Interviewer: What is the target, and where does the binder sit?

Designer: It is an SGNH hydrolase-type esterase domain-containing protein from Hyphomicrobiales. A 63-residue minibinder lies against a mostly helical site, where a hydrophobic patch borders charged residues. Every structure and outcome here comes from computation, and none from measurement.

Interviewer: The target sequence is: MAKAGWAGLAFTTVFGAALATAGQAAEVVALGASNTAGRGRGATPDGVDRPQAYPAQLERLLQAQGCRVRVANAGVAGNTTAQMLARLPKALGKDTRVLILQPGGNDQRRGGGDTGDNVEAIKQFAAARGVAVVMFDQPGRIAGRFRLPDGQHFSAEGHALFASHLAPQVVSAGACR

The starting binder is: EAPWDDLSPEEQERRERAVRLMRAFFRKAKRKGIVPGSPPTIEFMRLLASGDLDALERFIDAL

Here is the predicted structure of the unmutated complex.
């Protein structure tokens, strides 16, 4: 902490923000695209901000049940499964027990055909880290009635259904110990 | 959010190579019966974390 206002230098402010975020143990990590991030971009911009996205709602739901864990939102709008795989090593922390993987639909846009291989590599990497994987691959079947006008993204109520759907699976996977 | 397309061409290529090597390792591990937690997977993880993709590729090729 550089409380010294006299130091107009922002040199270590990067420290605090990055280290505090990166140093937080997240027992559950949600890796995915815009329906994990909460909101789309470009032509399909609808959705919710992160406090209403399903990872944050799931965290509150688990904590309300006495499961005192954190759920990190590692969603990135537009991500393909290749891009998810590329950032997977940093997304899984030392304390991570469960990975929620939302593969999304973006692979079709950016050279689909390798989705299966990428998802398998994600599962195998998680297994090598001792991390259980919970798949989240059909948001429309879970919350289709809460789809927003862009046709791709969901309201806060839709994300609540995602969280309720995932909670028992995440518990069964060992998030709460 | 930092979309992949906003990265420099060099950074994009490095990430693409890392993805190819991760897929290559796990395909070869499956063929050879290399299981999670075994010494080869531990070494793979160490090399990947080092960022030395040339060393990682040589390691995978030698399996």
């Amino acid at each position: 902490m550089a409380k010294a206002g006299w130091a107009g230098l922002a040199f270590t402010t990067v420290f605090g923000a990055a280290l505090a975020t990166a140093g937080q143990a997240a027992e559950v990590v949600a890796l995915g695209a815009s329906n994990t991030a909460g909101r789309g971009r470009g032509a399909t911009p609808d959705g919710v901000d992160r406090p209403q996205a399903y990872p944050a709602q799931l965290e509150r739901l688990l904590q309300a049940q006495g499961c005192r864990v954190r759920v990190a939102n590692a969603g990135v709008a537009g991500n393909t499964t290749a891009q998810m795989l590329a950032r997977l090593p940093k997304a899984l922390g030392k304390d991570t027990r469960v990975l929620i993987l939302q593969p999304g639909g973006n692979d079709q846009r950016r050279g689909g055909g390798d989705t299966g291989d990428n998802v398998e590599a994600i599962k195998q990497f998680a297994a090598a880290r001792g991390v259980a994987v919970v798949m989240f691959d059909q948001p429309g079947r879970i919350a289709g009635r809460f789809r927003l006008p862009d046709g791709q993204h969901f309201s806060a109520e839709g994300h609540a259904l995602f969280a309720s759907h995932l909670a028992p699976q995440v518990v069964s996977a060992g998030a709460c110990r | 959010e930092a979309p992949w397309d906003d990265l420099s061409p060099e950074e994009q290529e490095r990430r693409e190579r890392a993805v190819r090597l991760m897929r290559a390792f796990f395909r070869k591990a499956k063929r050879k019966g290399i299981v999670p937690g075994s010494p080869p997977t531990i070494e793979f993880m160490r090399l990947l974390a080092s960022g030395d993709l040339d060393a990682l590729e040589r390691f995978i090729d030698a399996l």

How do they meet?

Designer: The binder's first helix lays Val19, Met22 and Phe26 across a target surface that includes Ala82, Leu85, Ala86, Pro89 and Phe125, while its Arg23 forms salt bridges with target Asp114 and Asp117. The second helix gathers Phe44, Met45 and Leu48 around target Phe125. This design is the parent sequence until a variant improves on it and takes over that role.

Interviewer: What does Phe26Thr do in the first helix?

Designer: It is predicted to impair binding, so Phe26 stays. The ring lies against target Ala121, Gln124 and Phe125. Threonine keeps the first two and reaches target Glu120, but loses Phe125, suggesting that a small polar side chain cannot replace the aromatic contact.

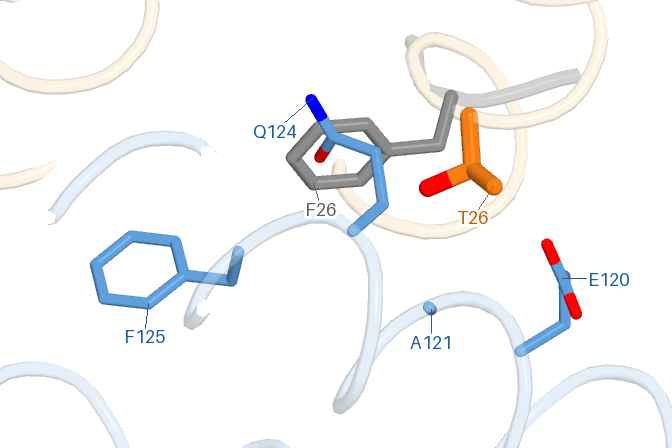
Phe26Thr beside target Glu120, Ala121, Gln124 and Phe125, with the old side chain gray, the new one orange and target residues blue. Each close-up shows one of several predicted models, with close polar atoms joined by dashes; the text follows the consensus of the predictions, so the two can differ.

Interviewer: And Pro3Ala, in the opening loop?

Designer: That is a predicted gain, and it enters the parent sequence. Either residue only grazes target Arg41, but binder Asp5 now forms a salt bridge with that arginine. Binder Val19 also gains target Leu85, while binder Trp4 loses Ala86. Removing proline's constraint may let the loop settle differently.

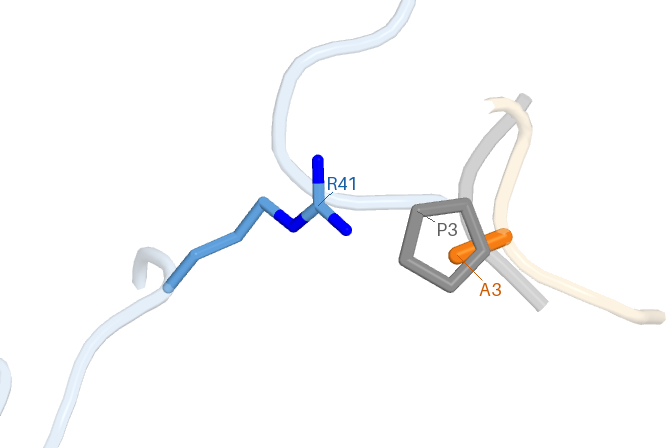
Pro3Ala near target Arg41, with the old binder laid onto the new pose.

Interviewer: What about Glu13Arg + Arg17Glu in the first helix?

Designer: This variant is expected to be a stronger binder, and both replacements carry forward. Neither position has a lasting target contact before or after, so contacts do not explain the gain, and neither replacement can take the credit alone.

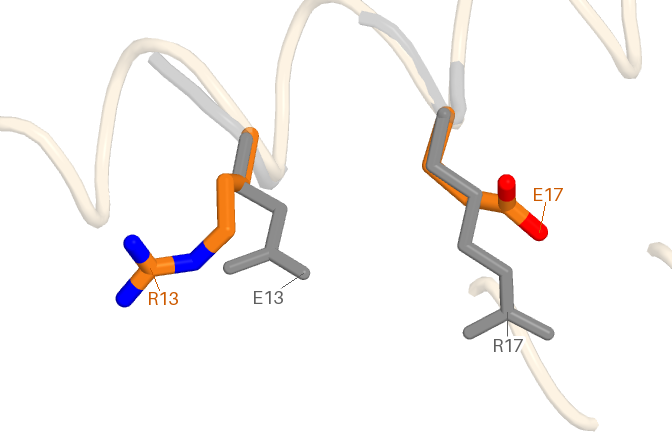
Glu13Arg + Arg17Glu, with no target residue near enough to be drawn.

Interviewer: How does Glu1Val fare at the amino terminus?

Designer: It gives a predicted loss. Glutamate rests against target Val76 and Arg87, whereas valine keeps only Val76. Binder Trp4 regains target Ala86, but binder Leu48 loses Phe125. An acidic side chain may suit the positively charged Arg87, although no salt bridge is modelled.

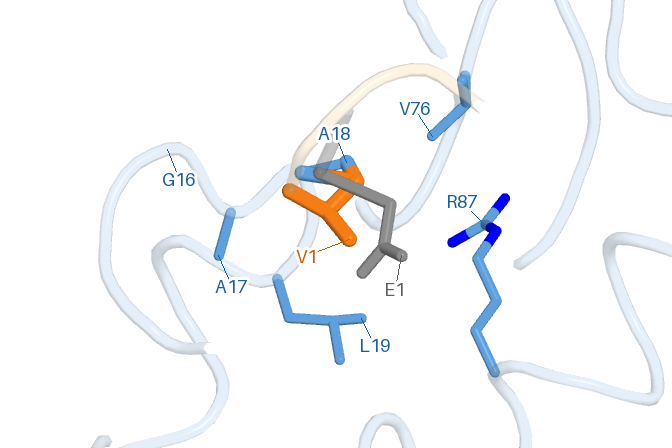
Glu1Val with target Gly16, Ala17, Ala18, Leu19, Val76 and Arg87, the old binder laid onto the new pose.

Interviewer: And next door, Ala2Pro?

Designer: It is predicted to improve binding and joins the parent sequence. Alanine has no consistent target contact, and proline merely brushes target Val76. With so little new contact, the benefit may come from stiffening the loop beside Glu1.

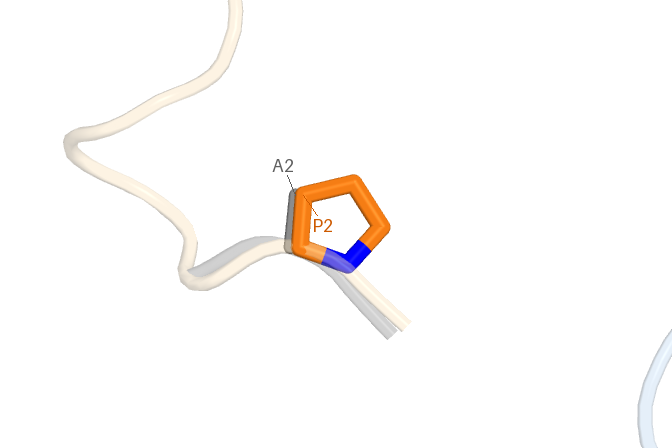
Ala2Pro, with no target residue near enough to be drawn.

Interviewer: What happens with Glu1Gln?

Designer: The predicted loss is large. Glutamine keeps target Arg87 but gives up Val76. Binder Trp4 gains target Ala86, yet the second helix loosens: Phe44 and Leu48 both leave target Phe125, and Leu48 also leaves Pro89. Glutamine is about glutamate's size, so this result and the valine one suggest that the negative charge matters.

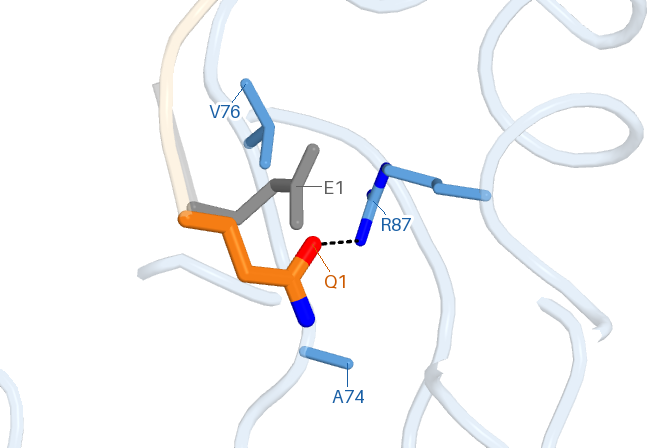
Glu1Gln with target Ala74, Val76 and Arg87.

Interviewer: What of Glu1Arg + Val19Leu?

Designer: It is expected to be a much weaker binder. In the parent sequence, Glu1 meets target Val76 and Arg87, and Val19 nestles against target Ala82, Leu85 and Ala86. The variant cannot be placed reliably, so its contacts are unknown. Charge repulsion near Arg87 or crowding by leucine could be responsible, but the effects cannot be separated.

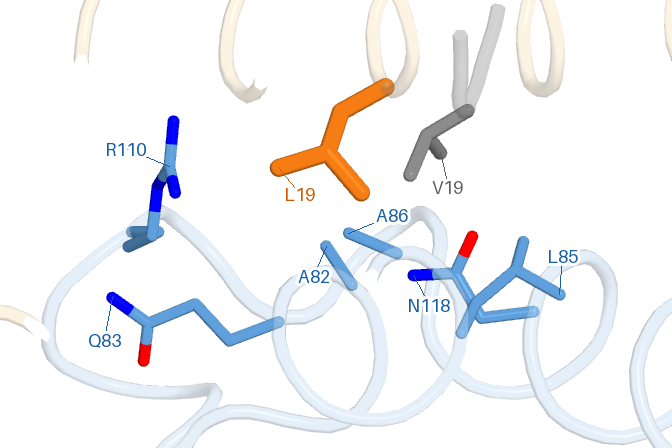
Val19Leu with target Ala82, Gln83, Leu85, Ala86, Arg110 and Asn118.

Interviewer: How about Met22Val in the first helix?

Designer: That replacement is predicted to impair binding. Methionine spans target Leu85, Pro89 and Phe125. Valine only skims Leu85 and Phe125, and binder Leu48 loses Pro89. The branched side chain is probably too short to fill this space.

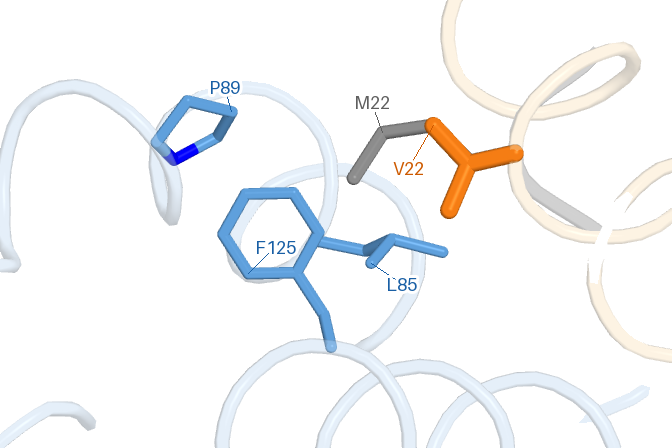
Met22Val with target Leu85, Pro89 and Phe125.

Interviewer: And Arg15Phe + Pro36His, in the first helix and the loop after it?

Designer: Together they bring a large predicted loss. Arg15 contacts target Ala86, and phenylalanine adds target Val14, Ala18 and Gln83. Histidine presses against target Ala127 and Ala128, which proline hardly reaches. However, the binder shifts, separating its Glu1 from target Arg87, its Arg23 from Leu85 and its Leu48 from Phe125, though Arg23 gains packing against Asp117. The new contacts seem to cost more useful ones, with neither replacement singled out.

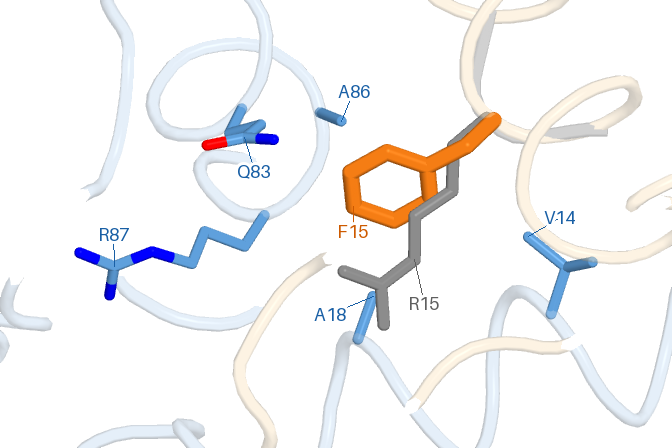
Arg15Phe with target Val14, Ala18, Gln83, Ala86 and Arg87, the old binder laid onto the new pose.

Interviewer: What does Glu16Asp do in the first helix?

Designer: Predicted binding is essentially unchanged, and the parent sequence keeps Glu16. Glutamate lightly touches target Arg110, while the shorter aspartate has no persistent contact. That touch apparently contributes little.

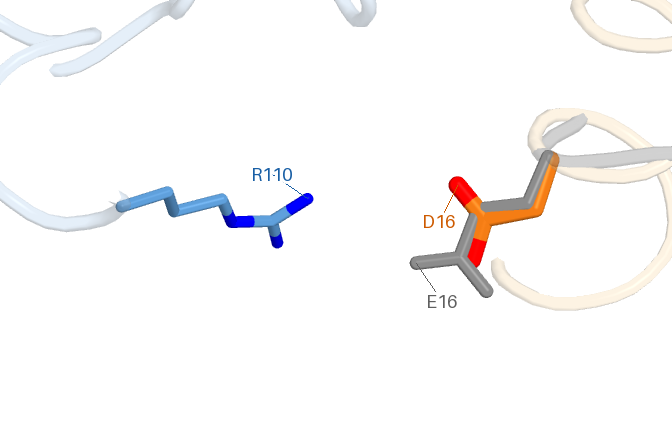
Glu16Asp near target Arg110.

Interviewer: And Arg15Ser?

Designer: This variant is expected to be a weaker binder. Arginine lies against target Ala86, which serine scarcely reaches, and binder Leu48 loses target Pro89. Arginine's long side chain may supply useful packing, though the earlier pair containing phenylalanine cautions against assuming that any bulky residue will do.

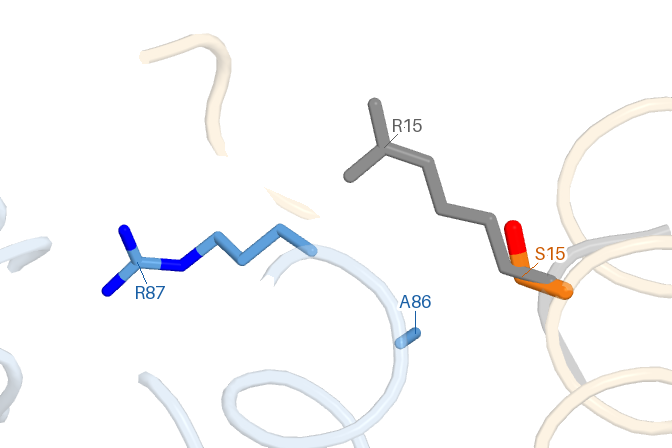
Arg15Ser with target Ala86 and Arg87.

Interviewer: In the second helix, what follows from Phe44Asn?

Designer: It is predicted to impair binding severely. Phe44 sits against target Phe125, and with asparagine no dependable binding arrangement emerges. A small polar amide is probably a poor partner for that aromatic ring.

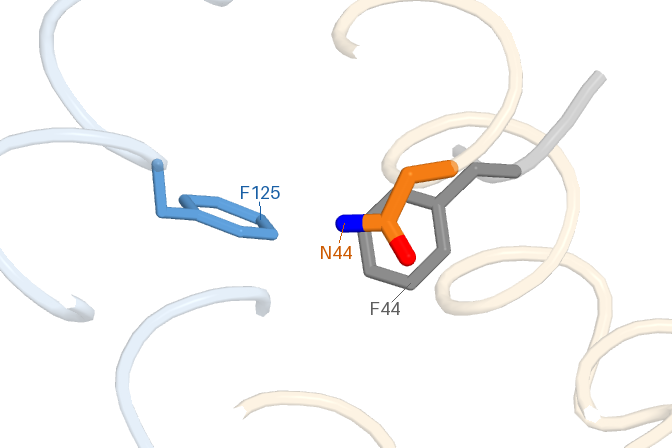
Phe44Asn beside target Phe125.

Interviewer: What about Met22Phe?

Designer: A large predicted loss follows. Methionine fits among target Leu85, Pro89 and Phe125, whereas this variant's position on the target is uncertain. Taken with valine, this suggests that being hydrophobic is not enough. The space seems to need methionine's reach and flexibility, and a rigid ring may crowd it.

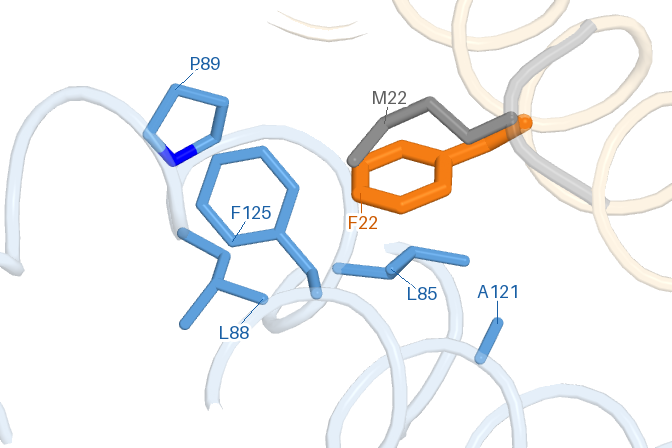
Met22Phe with target Leu85, Leu88, Pro89, Ala121 and Phe125.

Interviewer: How does Trp4His + Val19Tyr turn out?

Designer: It is expected to be a far weaker binder. In the parent sequence, loop residue Trp4 leans on target Gln83, and Val19 on target Ala82, Leu85 and Ala86. No trustworthy placement shows what replaces those contacts. Both variants that enlarge Val19 fare badly, hinting at limited room, but each carries another replacement that could be responsible.

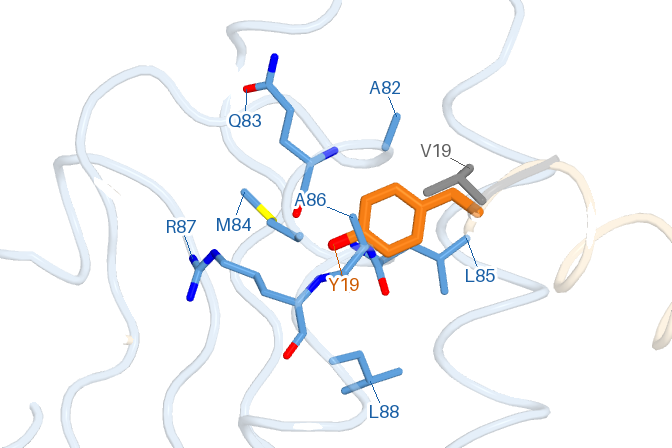
Val19Tyr with target Ala82 through Leu88, the variant laid onto the earlier design's pose.

Interviewer: And Phe44Leu + Leu47Ala in the second helix?

Designer: Predicted binding stays about level, so neither is adopted. Leu44 keeps a faint contact with target Phe125, binder position 47 has no regular target contact either way, and binder Leu48 loses target Pro89. Compared with asparagine, leucine may preserve enough hydrophobic character at position 44, though it is only seen in this pair.

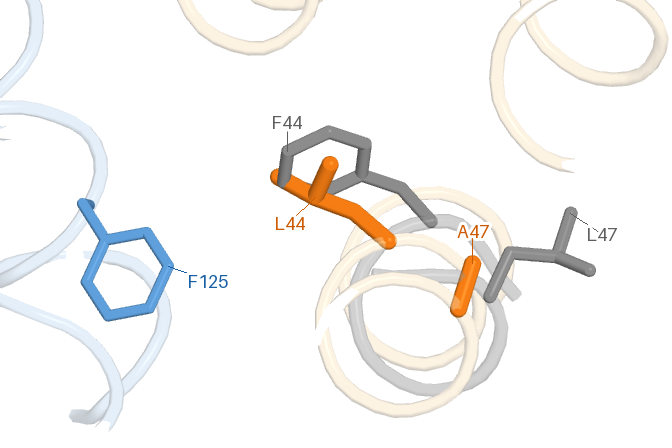
Phe44Leu + Leu47Ala with target Phe125.

Interviewer: What does Pro36Met do between the helices?

Designer: It makes no appreciable difference to predicted binding, and Pro36 remains. Proline brushes target Ala127 and Ala128, while methionine settles against Ala128 alone. Closer contact at this edge appears to add little.

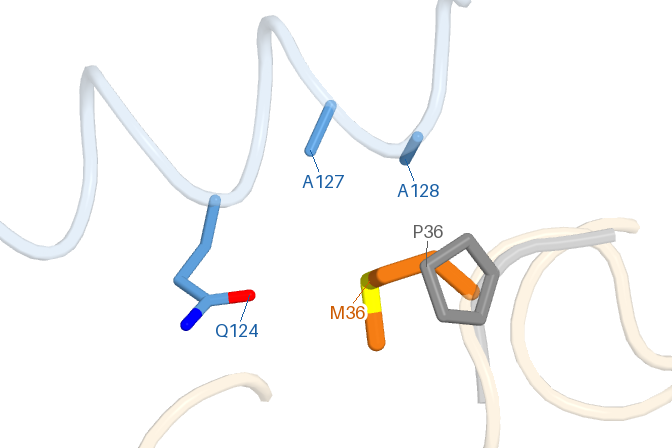
Pro36Met with target Gln124, Ala127 and Ala128.

Interviewer: And Phe26Ser?

Designer: That is a large predicted loss. In the current parent sequence, Phe26 lies against target Gln124 and Phe125. Serine contacts target Ala121 and hydrogen bonds to Gln124, but loses Phe125, while binder Leu48 loses target Pro89. As with threonine, the new contacts apparently cannot make up for the ring.

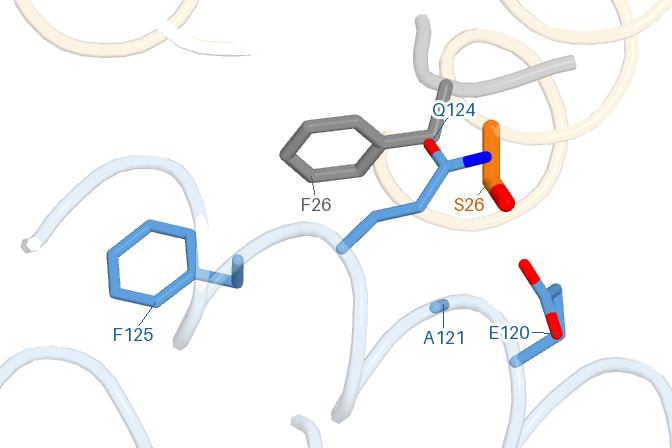
Phe26Ser with target Glu120, Ala121, Gln124 and Phe125.

Interviewer: Which design comes out best overall?

Designer: The one carrying Ala2Pro + Pro3Ala + Glu13Arg + Arg17Glu. It is expected to be a much stronger binder than the starting design, and its interface is predicted with confidence. Its sequence is: EPAWDDLSPEEQRRREEAVRLMRAFFRKAKRKGIVPGSPPTIEFMRLLASGDLDALERFIDAL

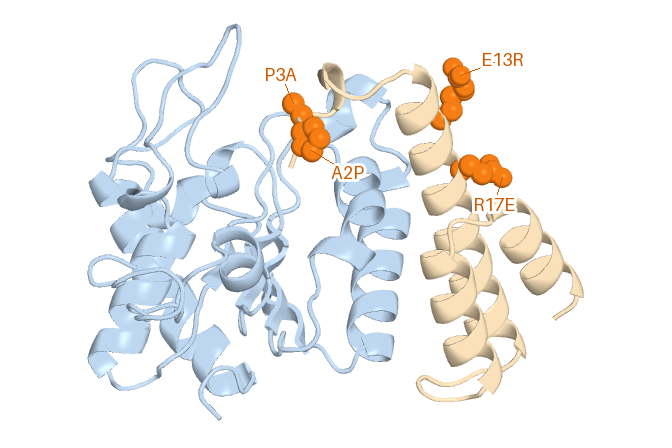
The whole final complex, with the target pale blue, the binder pale orange and side chains that differ from the start as orange spheres.

Interviewer: So what does this target want from a binder?

Designer: The predictions favor a hydrophobic cluster around target Phe125, with a flexible methionine at binder position 22, phenylalanine at 26, and phenylalanine or perhaps leucine at 44. Binder Met45 and Leu48 complete the cluster, Thr41 meets target Ala128, and Arg23 pairs with target Asp114 and Asp117 while hydrogen bonding to Asn118. Those binder residues are never replaced, so the case for them rests on modelled contacts alone.

Elsewhere on the binder, the predictions favor acidic Glu1 near target Arg87, proline then alanine at positions 2 and 3, long Arg15 against target Ala86, and Arg13 with Glu17 as a pair. Compact Val19 and the Trp4 ring are probably worth keeping too. They disfavor small polar residues at 26 or 44, a short branch or rigid ring at 22, removing the negative charge at 1, and extra contacts that pull the binder away from those it already makes.